Designing a minibinder for a polar loop on an actinomycete DUF7669 domain

The target is a DUF7669 domain-containing protein from Actinomycetes, and the binder is a 77-residue helical minibinder. The site is mostly loop, which poses an awkward chemical problem. A loop leaves many backbone groups exposed, and these want hydrogen-bonding partners. Its side chains are mixed: small nonpolar residues, a proline, two neighboring histidines and an acid, with an arginine close by. A binder therefore has to satisfy polar groups and cover small greasy patches at the same time. All structures and binding outcomes described here are computed, and however plausible the effects look, none has been measured.

Target sequence: MTARDDILAAANRLANRSSDRTFTLAEVITDVRRSGRRYAESTIRTHVTSRMCANAPNHHAVTYDDLYSLGDGRYRLNRES

Starting binder sequence: MTHEELVERKIRLNVIEARRFAEVNGEPPLTPEIAASYRATVREEAKEVSDDQLRRSIATTHRKAKGVGAPPEELAQ

In silico complex, binder last:
């Protein structure tokens, strides 16, 4: 299990609990930690805001497009399922 | 492609994406200083990244750059 896998699982849980299928970085951090994972907050932050964000530029060697930023600190899953 | 060639391709695509993103959102252009920091970060991270991971990331960043308006001519360089 990678940080990406755990964060994606958290994002799916949060989207399913939300009527508009959106979530915040703070909610992701809380959900990942409730799952017993001990990633640094900065690791989760860089994944959600950059490494995994389809519509955010990033400067990393490895990039994913799992999430989409709605512009006000809220995110959604980039794919439907 | 060699590992070094893949790294250079990834750096170029990251910069293209960031510049086009700034244009689309009406933000200040990416400065040479910030572009240089992107180069350094990718080079350092790539020391622990396989060629397959780089190829997949290049494909992803190509799609992202296209999504923010990078023309095919720019992406092909």
């Amino acid at each position: 299990m990678t940080a990406r896998d755990d964060i994606l699982a958290a994002a799916n849980r949060l989207a399913n609990r939300s009527s508009d299928r959106t979530f915040t970085l703070a909610e992701v951090i809380t959900d990942v930690r409730r799952s017993g994972r001990r990633y640094a907050e900065s690791t989760i932050r860089t994944h959600v805001t950059s490494r995994m964000c389809a519509n955010a530029p990033n400067h990393h060697a490895v990039t994913y497009d799992d999430l989409y930023s709605l512009g006000d600190g809220r995110y959604r899953l980039n794919r439907e399922s | 492609m060699t590992h070094e060639e893949l790294v250079e391709r990834k750096i170029r695509l990251n910069v293209i994406e960031a510049r086009r993103f700034a244009e689309v959102n009406g933000e200040p252009p990416l400065t040479p200083e910030i572009a240089a920091s992107y180069r350094a970060t990718v080079r350092e991270e790539a020391k622990e990244v396989s060629d397959d991971q780089l190829r997949r990331s290049i494909a992803t960043t190509h799609r992202k750059a296209k999504g923010v308006g990078a023309p095919p001519e720019e992406l092909a360089q």

On the target, the site runs from Ser50 to Asp65, and most of it is the loop from Cys53 onward. Three binder helices face it. In the starting model, helix 1 places Lys10 and Asn14 by His60, and Glu17 and Phe21 by Pro57. Helix 2 sets Tyr38 and Thr41 against His59, and Glu45 beside Arg51 and His60. Helix 3 brings Ser57, Thr60, Arg63 and Lys64 to the rest of the loop. This design is the first reference, and each round is compared with the best design so far.

1. The first round combines tyrosine 38 to threonine with valine 49 to tryptophan. The pair is much less likely to bind, by the model, and the reference stays. In the reference, binder Tyr38 lies in helix 2 against target His59, while binder Val49, in the loop after that helix, covers target Val62. The variant's placement on the target is too uncertain for its new contacts to be read. Threonine has no aromatic ring to set against the histidine, which may be part of the loss, but the two substitutions cannot be separated.

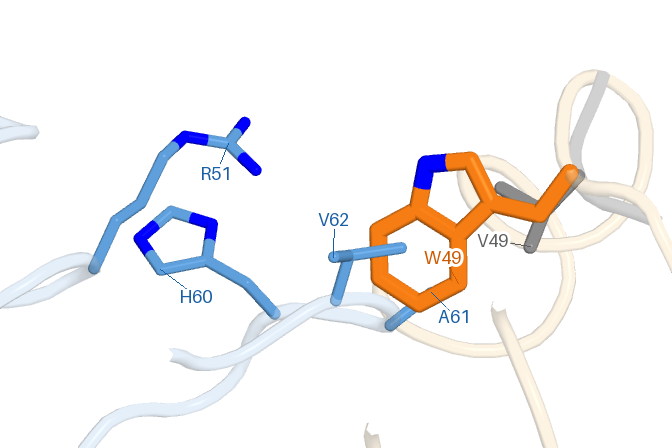
Close-up of valine 49 to tryptophan, laid onto the earlier design's pose, with the old side chain gray, the new one orange and the target's Arg51, His60, Ala61 and Val62 blue. Throughout, dashed lines are the polar contacts of just the one model drawn; the description keeps to bonds found in a majority of the models.

2. Next come glutamate 17 to leucine in helix 1 and leucine 54 to arginine in helix 3. The calculation strongly disfavors the pair, so the reference is unchanged. Binder Glu17 rests against target Pro57, and binder Leu54 only grazes target Ala61. Again the model does not settle on a trustworthy placement. One possible reason is that arginine brings a large, charged side chain close to a small nonpolar alanine. The round does not show how much of the loss belongs to either position.

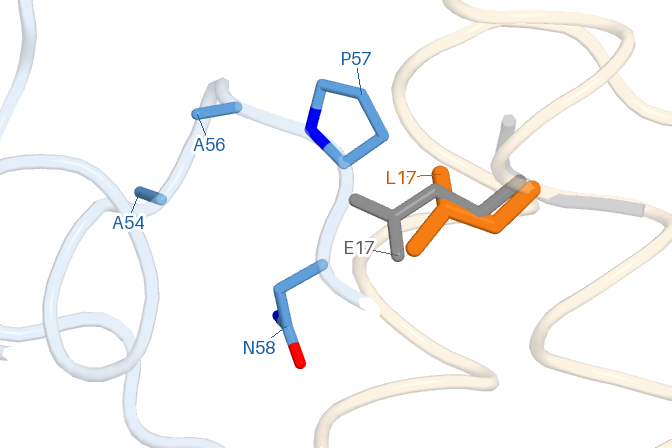
Close-up of glutamate 17 to leucine, laid onto the earlier design's pose, with the target's Ala54, Ala56, Pro57 and Asn58.

3. This round pairs asparagine 14 to serine with glutamate 45 to glutamine. The variant is much less likely to bind, by the model, and is set aside. In the reference, the side chain of binder Asn14 hydrogen-bonds to the backbone of target His60. Binder Glu45 does more: it forms a salt bridge with target Arg51, hydrogen-bonds to the His60 side chain and to the backbone of Ala61, and lies against His60. With the variant's pose unreliable, none of these can be confirmed as kept. Glutamine is close to glutamate in size but uncharged, so losing the negative charge near Arg51 probably hurts, although serine 14 may contribute too.

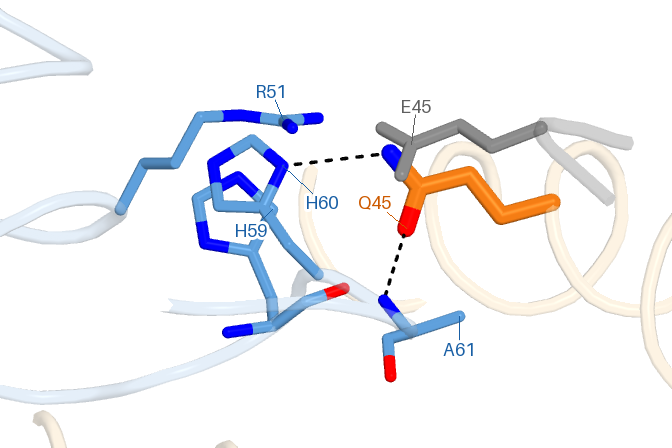
Close-up of glutamate 45 to glutamine, with the target's Arg51, His59, His60 and Ala61.

4. Position 45 changes again, this time glutamate to serine, together with alanine 18 to tyrosine in helix 1. The calculation disfavors this pair by a wide margin too, and the reference holds. Binder Ala18 has only a marginal contact with target Pro57, whereas Glu45 has the salt bridge and hydrogen bonds just described. No dependable pose emerges for the variant. Serine is short as well as neutral, so it cannot replace the acid's charge, which fits the previous round. The bulky tyrosine at 18 is an equally untested suspect.

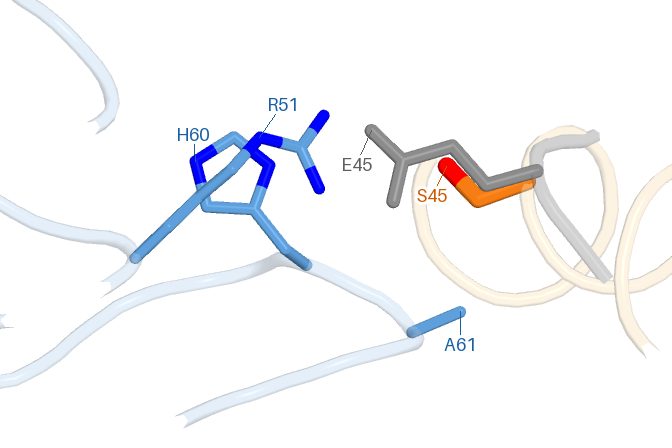
Close-up of glutamate 45 to serine, laid onto the earlier design's pose, with the target's Arg51, His60 and Ala61.

5. A single substitution follows: alanine 46 to proline, in helix 2. It is far less likely to bind, by the model, and is not carried forward. Binder Ala46 has only a slight contact with target Ala61, so little direct contact is at stake, and the variant's own pose is not reliable. The likelier explanation lies within the binder. Proline fits poorly inside a helix, and this helix carries Tyr38, Thr41, Val42 and Glu45 to the target.

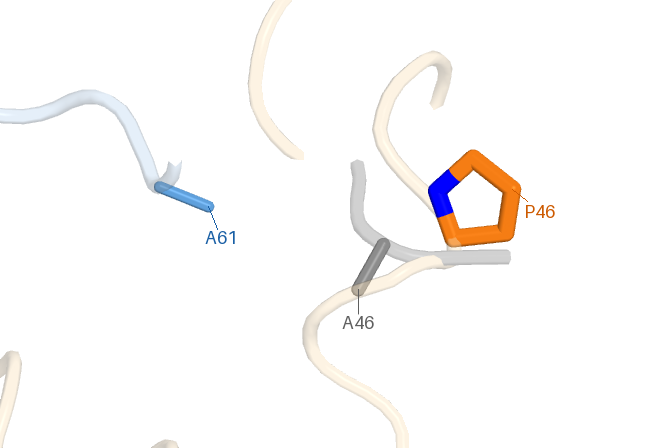
Close-up of alanine 46 to proline, with the target's Ala61.

6. Phenylalanine 21 to arginine, in helix 1, is tested alone. The calculation favors it, and the arginine design becomes the new reference. Binder Phe21 lies against target Asn55 and Pro57. Arg21 keeps both contacts, adds Ala56, and hydrogen-bonds through its side chain to the backbone of Asn55. Elsewhere, binder Ser57 and Thr61 gain hydrogen bonds to target Thr63, while Lys10 loses its bond to Thr63, Glu17 leaves Pro57 and Thr60 leaves Thr63. The gain plausibly comes from a side chain that can both cover the loop and bond to its exposed backbone, which phenylalanine's ring cannot do.

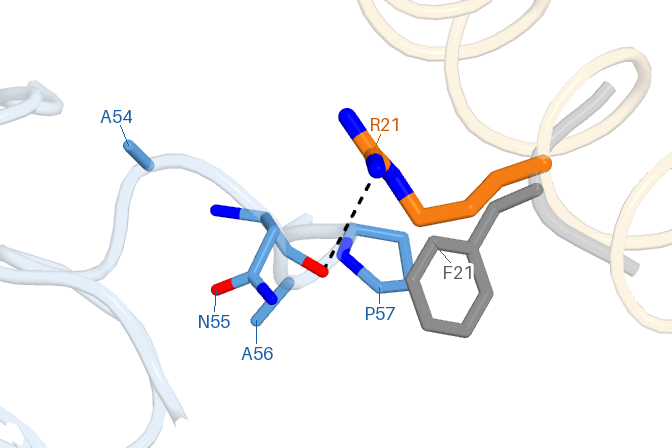
Close-up of phenylalanine 21 to arginine, with the target's Ala54, Asn55, Ala56 and Pro57.

7. Lysine 10 to glutamate and threonine 41 to arginine are made together, in helices 1 and 2. The double variant is much less likely to bind, by the model, and the reference remains. Binder Lys10 now hydrogen-bonds to the backbone of target His60 and Ala61 and also lies against Ala61, while binder Thr41 touches His59. The variant's placement is too doubtful to show what replaces them. Glutamate reverses the charge at 10, a probable handicap where lysine was bonding to the backbone, but arginine 41 could also be at fault.

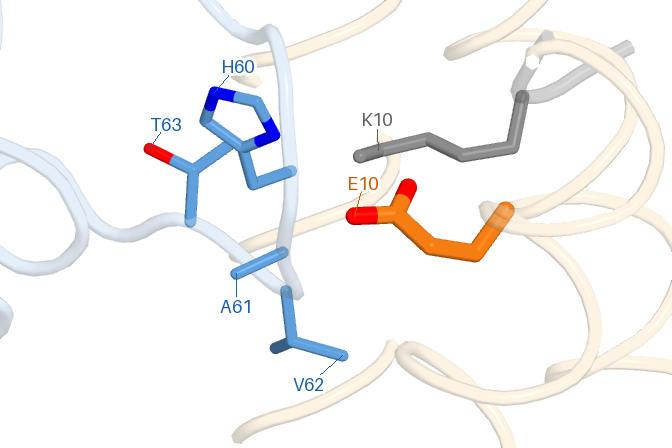
Close-up of lysine 10 to glutamate, with the target's His60, Ala61, Val62 and Thr63.

8. Tyrosine 38 to tryptophan joins threonine 60 to isoleucine. The pair is favored by the calculation and becomes the new reference, on top of Arg21. Binder Trp38 still covers target His59 and now reaches Asn58. In helix 3, binder Ile60 keeps the contacts that Thr60 made with target Tyr64 and Asp65 and adds Thr63. Both new side chains are larger and less polar than the old ones, so broader coverage of the loop is a reasonable explanation. The credit cannot be divided between them.

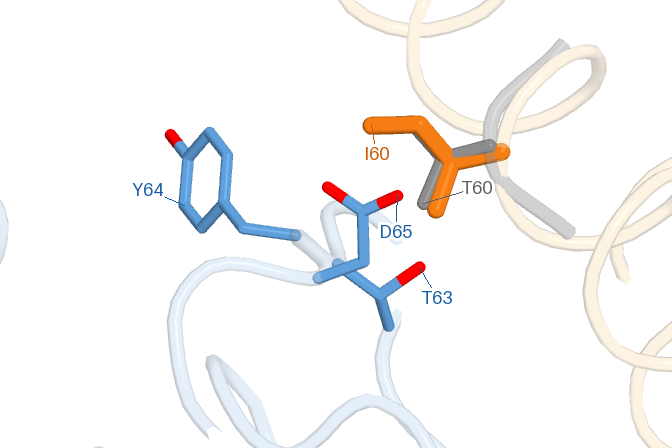
Close-up of threonine 60 to isoleucine, with the target's Thr63, Tyr64 and Asp65.

9. Lysine 10 to threonine comes with leucine 54 to tyrosine. The calculation strongly disfavors the combination, and the reference is kept. Binder Lys10 is bonded to the backbone of target His60 and touches Ala61, with Leu54 at the edge of the same alanine. The variant gives no pose firm enough to interpret. Threonine is shorter than lysine and uncharged, so it probably cannot do the same work. Tyrosine 54 is, like the earlier arginine there, bigger than leucine, and its share of the loss is unknown.

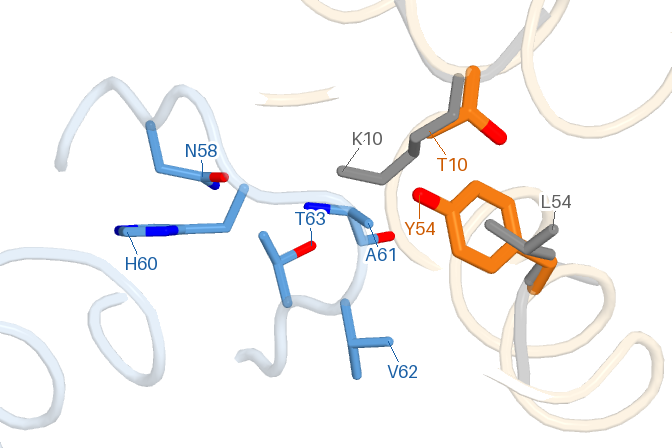
Close-up of lysine 10 to threonine and leucine 54 to tyrosine, laid onto the earlier design's pose, with the target's Asn58, His60, Ala61, Val62 and Thr63.

10. Threonine 2 to serine, near the binder's N-terminus, is combined with arginine 21 to leucine. The variant is less likely to bind, by the model, and is dropped. Position 2 has no lasting contact with the target before or after. At 21, the arginine's hydrogen bonds to the backbone of target Ala54 and Asn55 disappear, and Leu21 keeps only its contacts with Ala56 and Pro57. Losing the polar half of the arginine's role is a likely reason, and it agrees with the gain seen when arginine replaced phenylalanine.

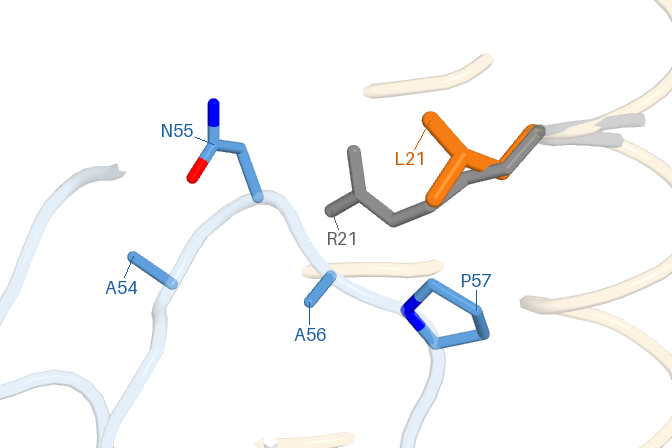
Close-up of arginine 21 to leucine, with the target's Ala54, Asn55, Ala56 and Pro57.

11. Lysine 10 to asparagine is made by itself. The calculation disfavors it, plainly though less severely than the earlier changes here, and the lysine stays. Binder Asn10 hydrogen-bonds to the backbone of target Ala61 but loses the bond to the backbone of His60 and the contact with Ala61. Around it, binder Asn14 also loses its bond to His60, Arg21 leaves Pro57 and Thr41 leaves His59, while Gln53 gains Val62 and Ser57 gains Thr63. Asparagine is polar but shorter than lysine and uncharged, which probably explains the weaker predicted binding.

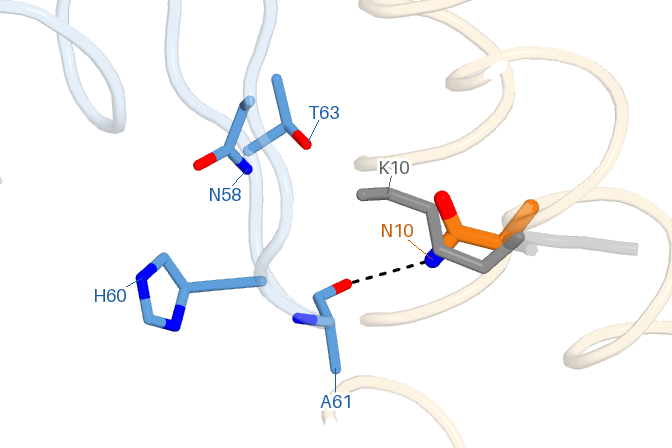
Close-up of lysine 10 to asparagine, with the target's Asn58, His60, Ala61 and Thr63.

12. Glutamate 45 to aspartate is paired with alanine 70 to valine, in a loop near the C-terminus. The pair is more likely to bind, by the model, and becomes the new reference. Binder Asp45 gives up the salt bridge with target Arg51 but keeps its hydrogen bonds to the His60 side chain and the Ala61 backbone, and it now lies against both residues. Position 70 does not touch the target. Nearby, binder Thr41 gains His60, Gln53 gains Val62 and Ser57 gains Thr63, while Arg21 loses Pro57 and Ser57 loses its bond to the Ala61 backbone. A shorter acid that stays charged seems to suit this spot, although valine 70 was never tested separately.

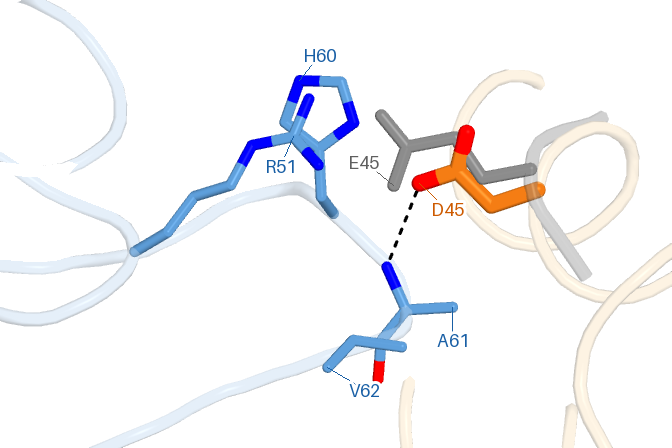
Close-up of glutamate 45 to aspartate, with the target's Arg51, His60, Ala61 and Val62.

13. Isoleucine 34 to leucine, in helix 2, goes with arginine 56 to lysine, in helix 3. The model sees essentially no change, and the reference stays as it is. Neither binder residue has a lasting contact with the target, in the old form or the new. Both swaps are also conservative, one nonpolar for another and one positive charge for another, which fits the flat result.

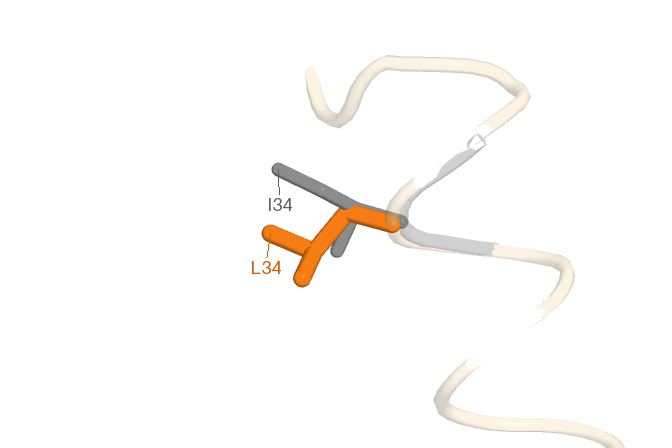
Close-up of isoleucine 34 to leucine, where no target residue is close enough to be drawn.

14. Isoleucine 34 to leucine returns, now with arginine 43 to glutamate in helix 2. This version is strongly disfavored by the calculation and goes no further. Neither position touches the target. The losses appear in helix 1, where binder Lys10 loses its bond to the backbone of target Ala61, Asn14 its bond to the backbone of Asn58, and Arg21 its bond to the backbone of Ala54, though Arg21 regains Pro57. Since leucine 34 was also present in the previous, neutral round, the charge reversal at 43 is the likelier cause, but it is not tested alone.

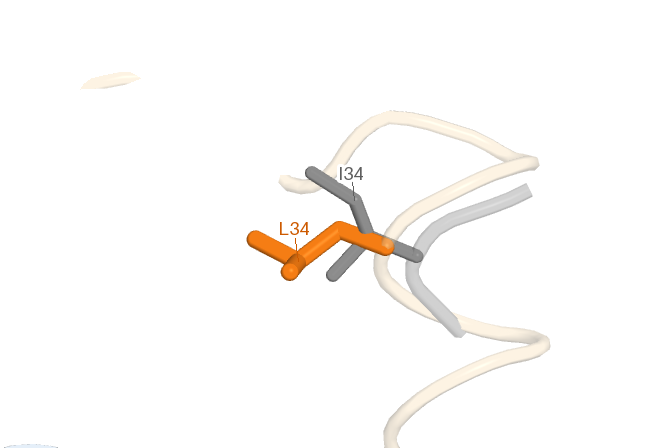
Close-up of isoleucine 34 to leucine, where no target residue is close enough to be drawn.

15. Arginine 56 to lysine is now tried without a partner. By the model it is much less likely to bind, so arginine stays. The residue does not touch the target in either form. Binder Ser57 gains hydrogen bonds to the backbone of target Ala61 and to the Thr63 side chain but no longer lies against Thr63. Arg21 loses its bond to the Ala54 backbone, and Gln53 loses Val62. These mixed shifts do not explain so large a drop, especially as the same substitution was neutral alongside leucine 34.

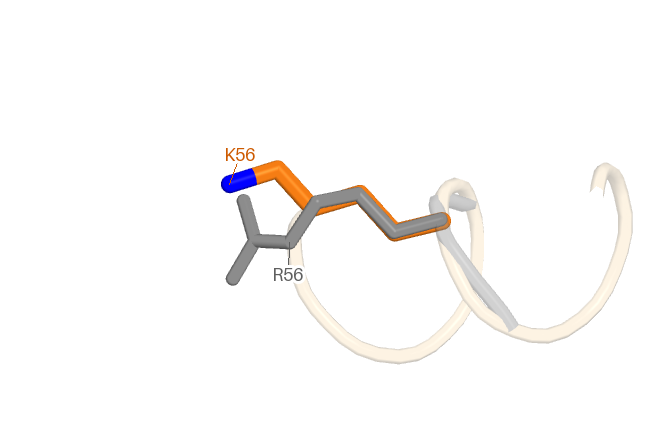
Close-up of arginine 56 to lysine, where no target residue is close enough to be drawn.

16. Glutamine 53 to methionine and isoleucine 60 to alanine are both in helix 3. The calculation disfavors the pair heavily, and the reference is retained. Binder Met53 still covers target Val62, as Gln53 did. Ala60, however, keeps only Tyr64 and loses Thr63 and Asp65. Binder Thr41 also leaves His59 and His60, and Val42 leaves His60, while Trp38 gains Asn58, Lys64 gains Asp65 and Ser57 bonds to the Ala61 backbone. The smaller side chain at 60 is a plausible reason for the loss, with methionine's part unresolved.

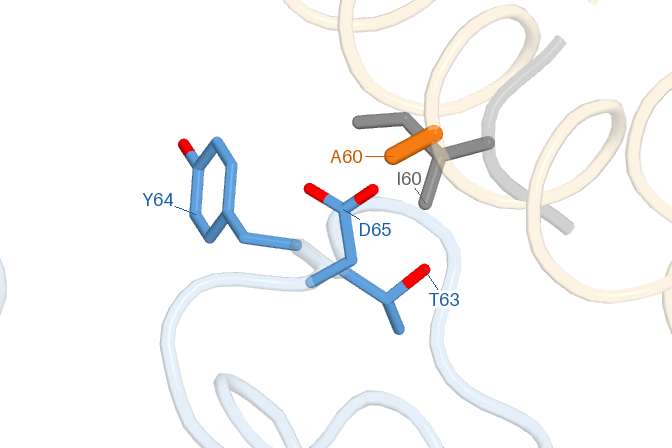
Close-up of isoleucine 60 to alanine, with the target's Thr63, Tyr64 and Asp65.

17. Aspartate 45 goes back to glutamate, together with proline 28 to aspartate in the loop between helices 1 and 2. The variant is less likely to bind, by the model, and aspartate 45 is kept. Position 28 makes no lasting contact with the target. Binder Glu45 recovers the salt bridge with target Arg51 and keeps its bond to the Ala61 backbone, but loses the hydrogen bond to His60. Lys10 and Asn14 also lose their bonds to the backbone of Ala61 and Asn58, and Thr41 leaves His60, while Trp38 gains Asn58 and Ser57 gains the Ala61 backbone. The salt bridge apparently does not make up for what is lost, though aspartate 28 may share the blame.

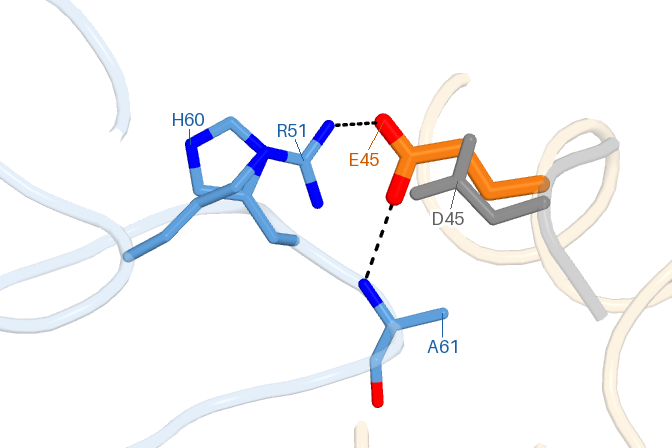
Close-up of aspartate 45 to glutamate, with the target's Arg51, His60 and Ala61.

18. Arginine 21 to asparagine is combined with lysine 64 to isoleucine, in helix 3. The pair is far less likely to bind, by the model, and is rejected. In the reference, binder Arg21 bonds to the backbone of target Ala54 and Asn55, and binder Lys64 bonds to the backbone of Cys53 and Ala56 while lying against Ala54. The variant has no dependable pose. Isoleucine's side chain cannot hydrogen-bond at all, and asparagine's is shorter than arginine's, so weaker hold on the loop's backbone is a likely cause. The round does not say which change costs more.

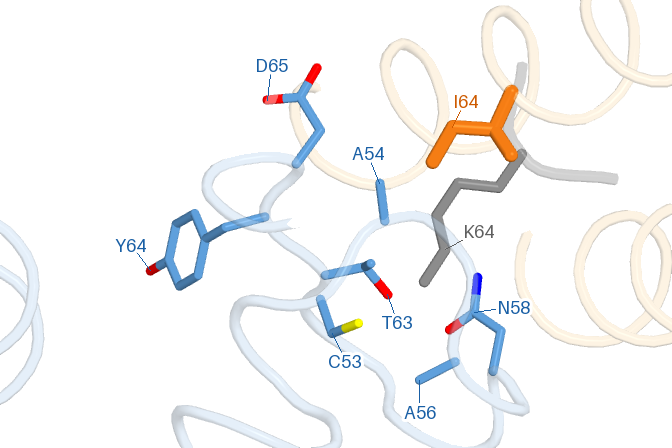
Close-up of lysine 64 to isoleucine, with the target's Cys53, Ala54, Ala56, Asn58, Thr63, Tyr64 and Asp65.

The best design overall is the reference set in round 12. It differs from the start by arginine 21, tryptophan 38, aspartate 45, isoleucine 60 and valine 70, and its predicted binding is far better than the starting design's.

Final binder sequence: MTHEELVERKIRLNVIEARRRAEVNGEPPLTPEIAASWRATVREDAKEVSDDQLRRSIAITHRKAKGVGVPPEELAQ

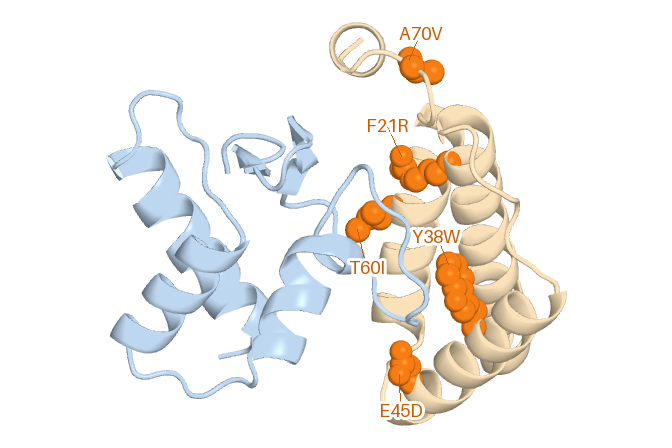
The whole final complex, with the target pale blue, the binder pale orange and the side chains that differ from the start shown as orange spheres.

What this target wants from a binder, as far as the predictions go, is first a set of long or polar side chains that hydrogen-bond to the loop's exposed backbone. Binder position 10 favors lysine: asparagine alone is worse, and glutamate and threonine fail in combinations. Position 21 favors arginine, which beats phenylalanine on its own, while leucine and asparagine do worse alongside other changes. Lysine 64 appears to do similar work by target Cys53 and Ala56, though its one replacement was tested only in a pair.

Beside target His60 and Ala61, binder position 45 wants an acid. Neutral glutamine and serine do badly, and aspartate looks better than glutamate, always with a second change present. A salt bridge to Arg51 does not seem to be essential.

Over target His59 and the stretch from Thr63 to Asp65, the predictions favor broad, largely nonpolar cover: tryptophan at 38 and isoleucine at 60. Threonine at 38 and alanine at 60 accompany large losses, but no round isolates either position.

The things to avoid are proline within helix 2, loss of the positive charge at position 10, and, more tentatively, bulky replacements for leucine 54. Residues away from the interface deserve care as well. Changes at arginine 43 and arginine 56 coincide with large predicted losses that direct contacts do not explain, and the result at 56 depends on what accompanies it.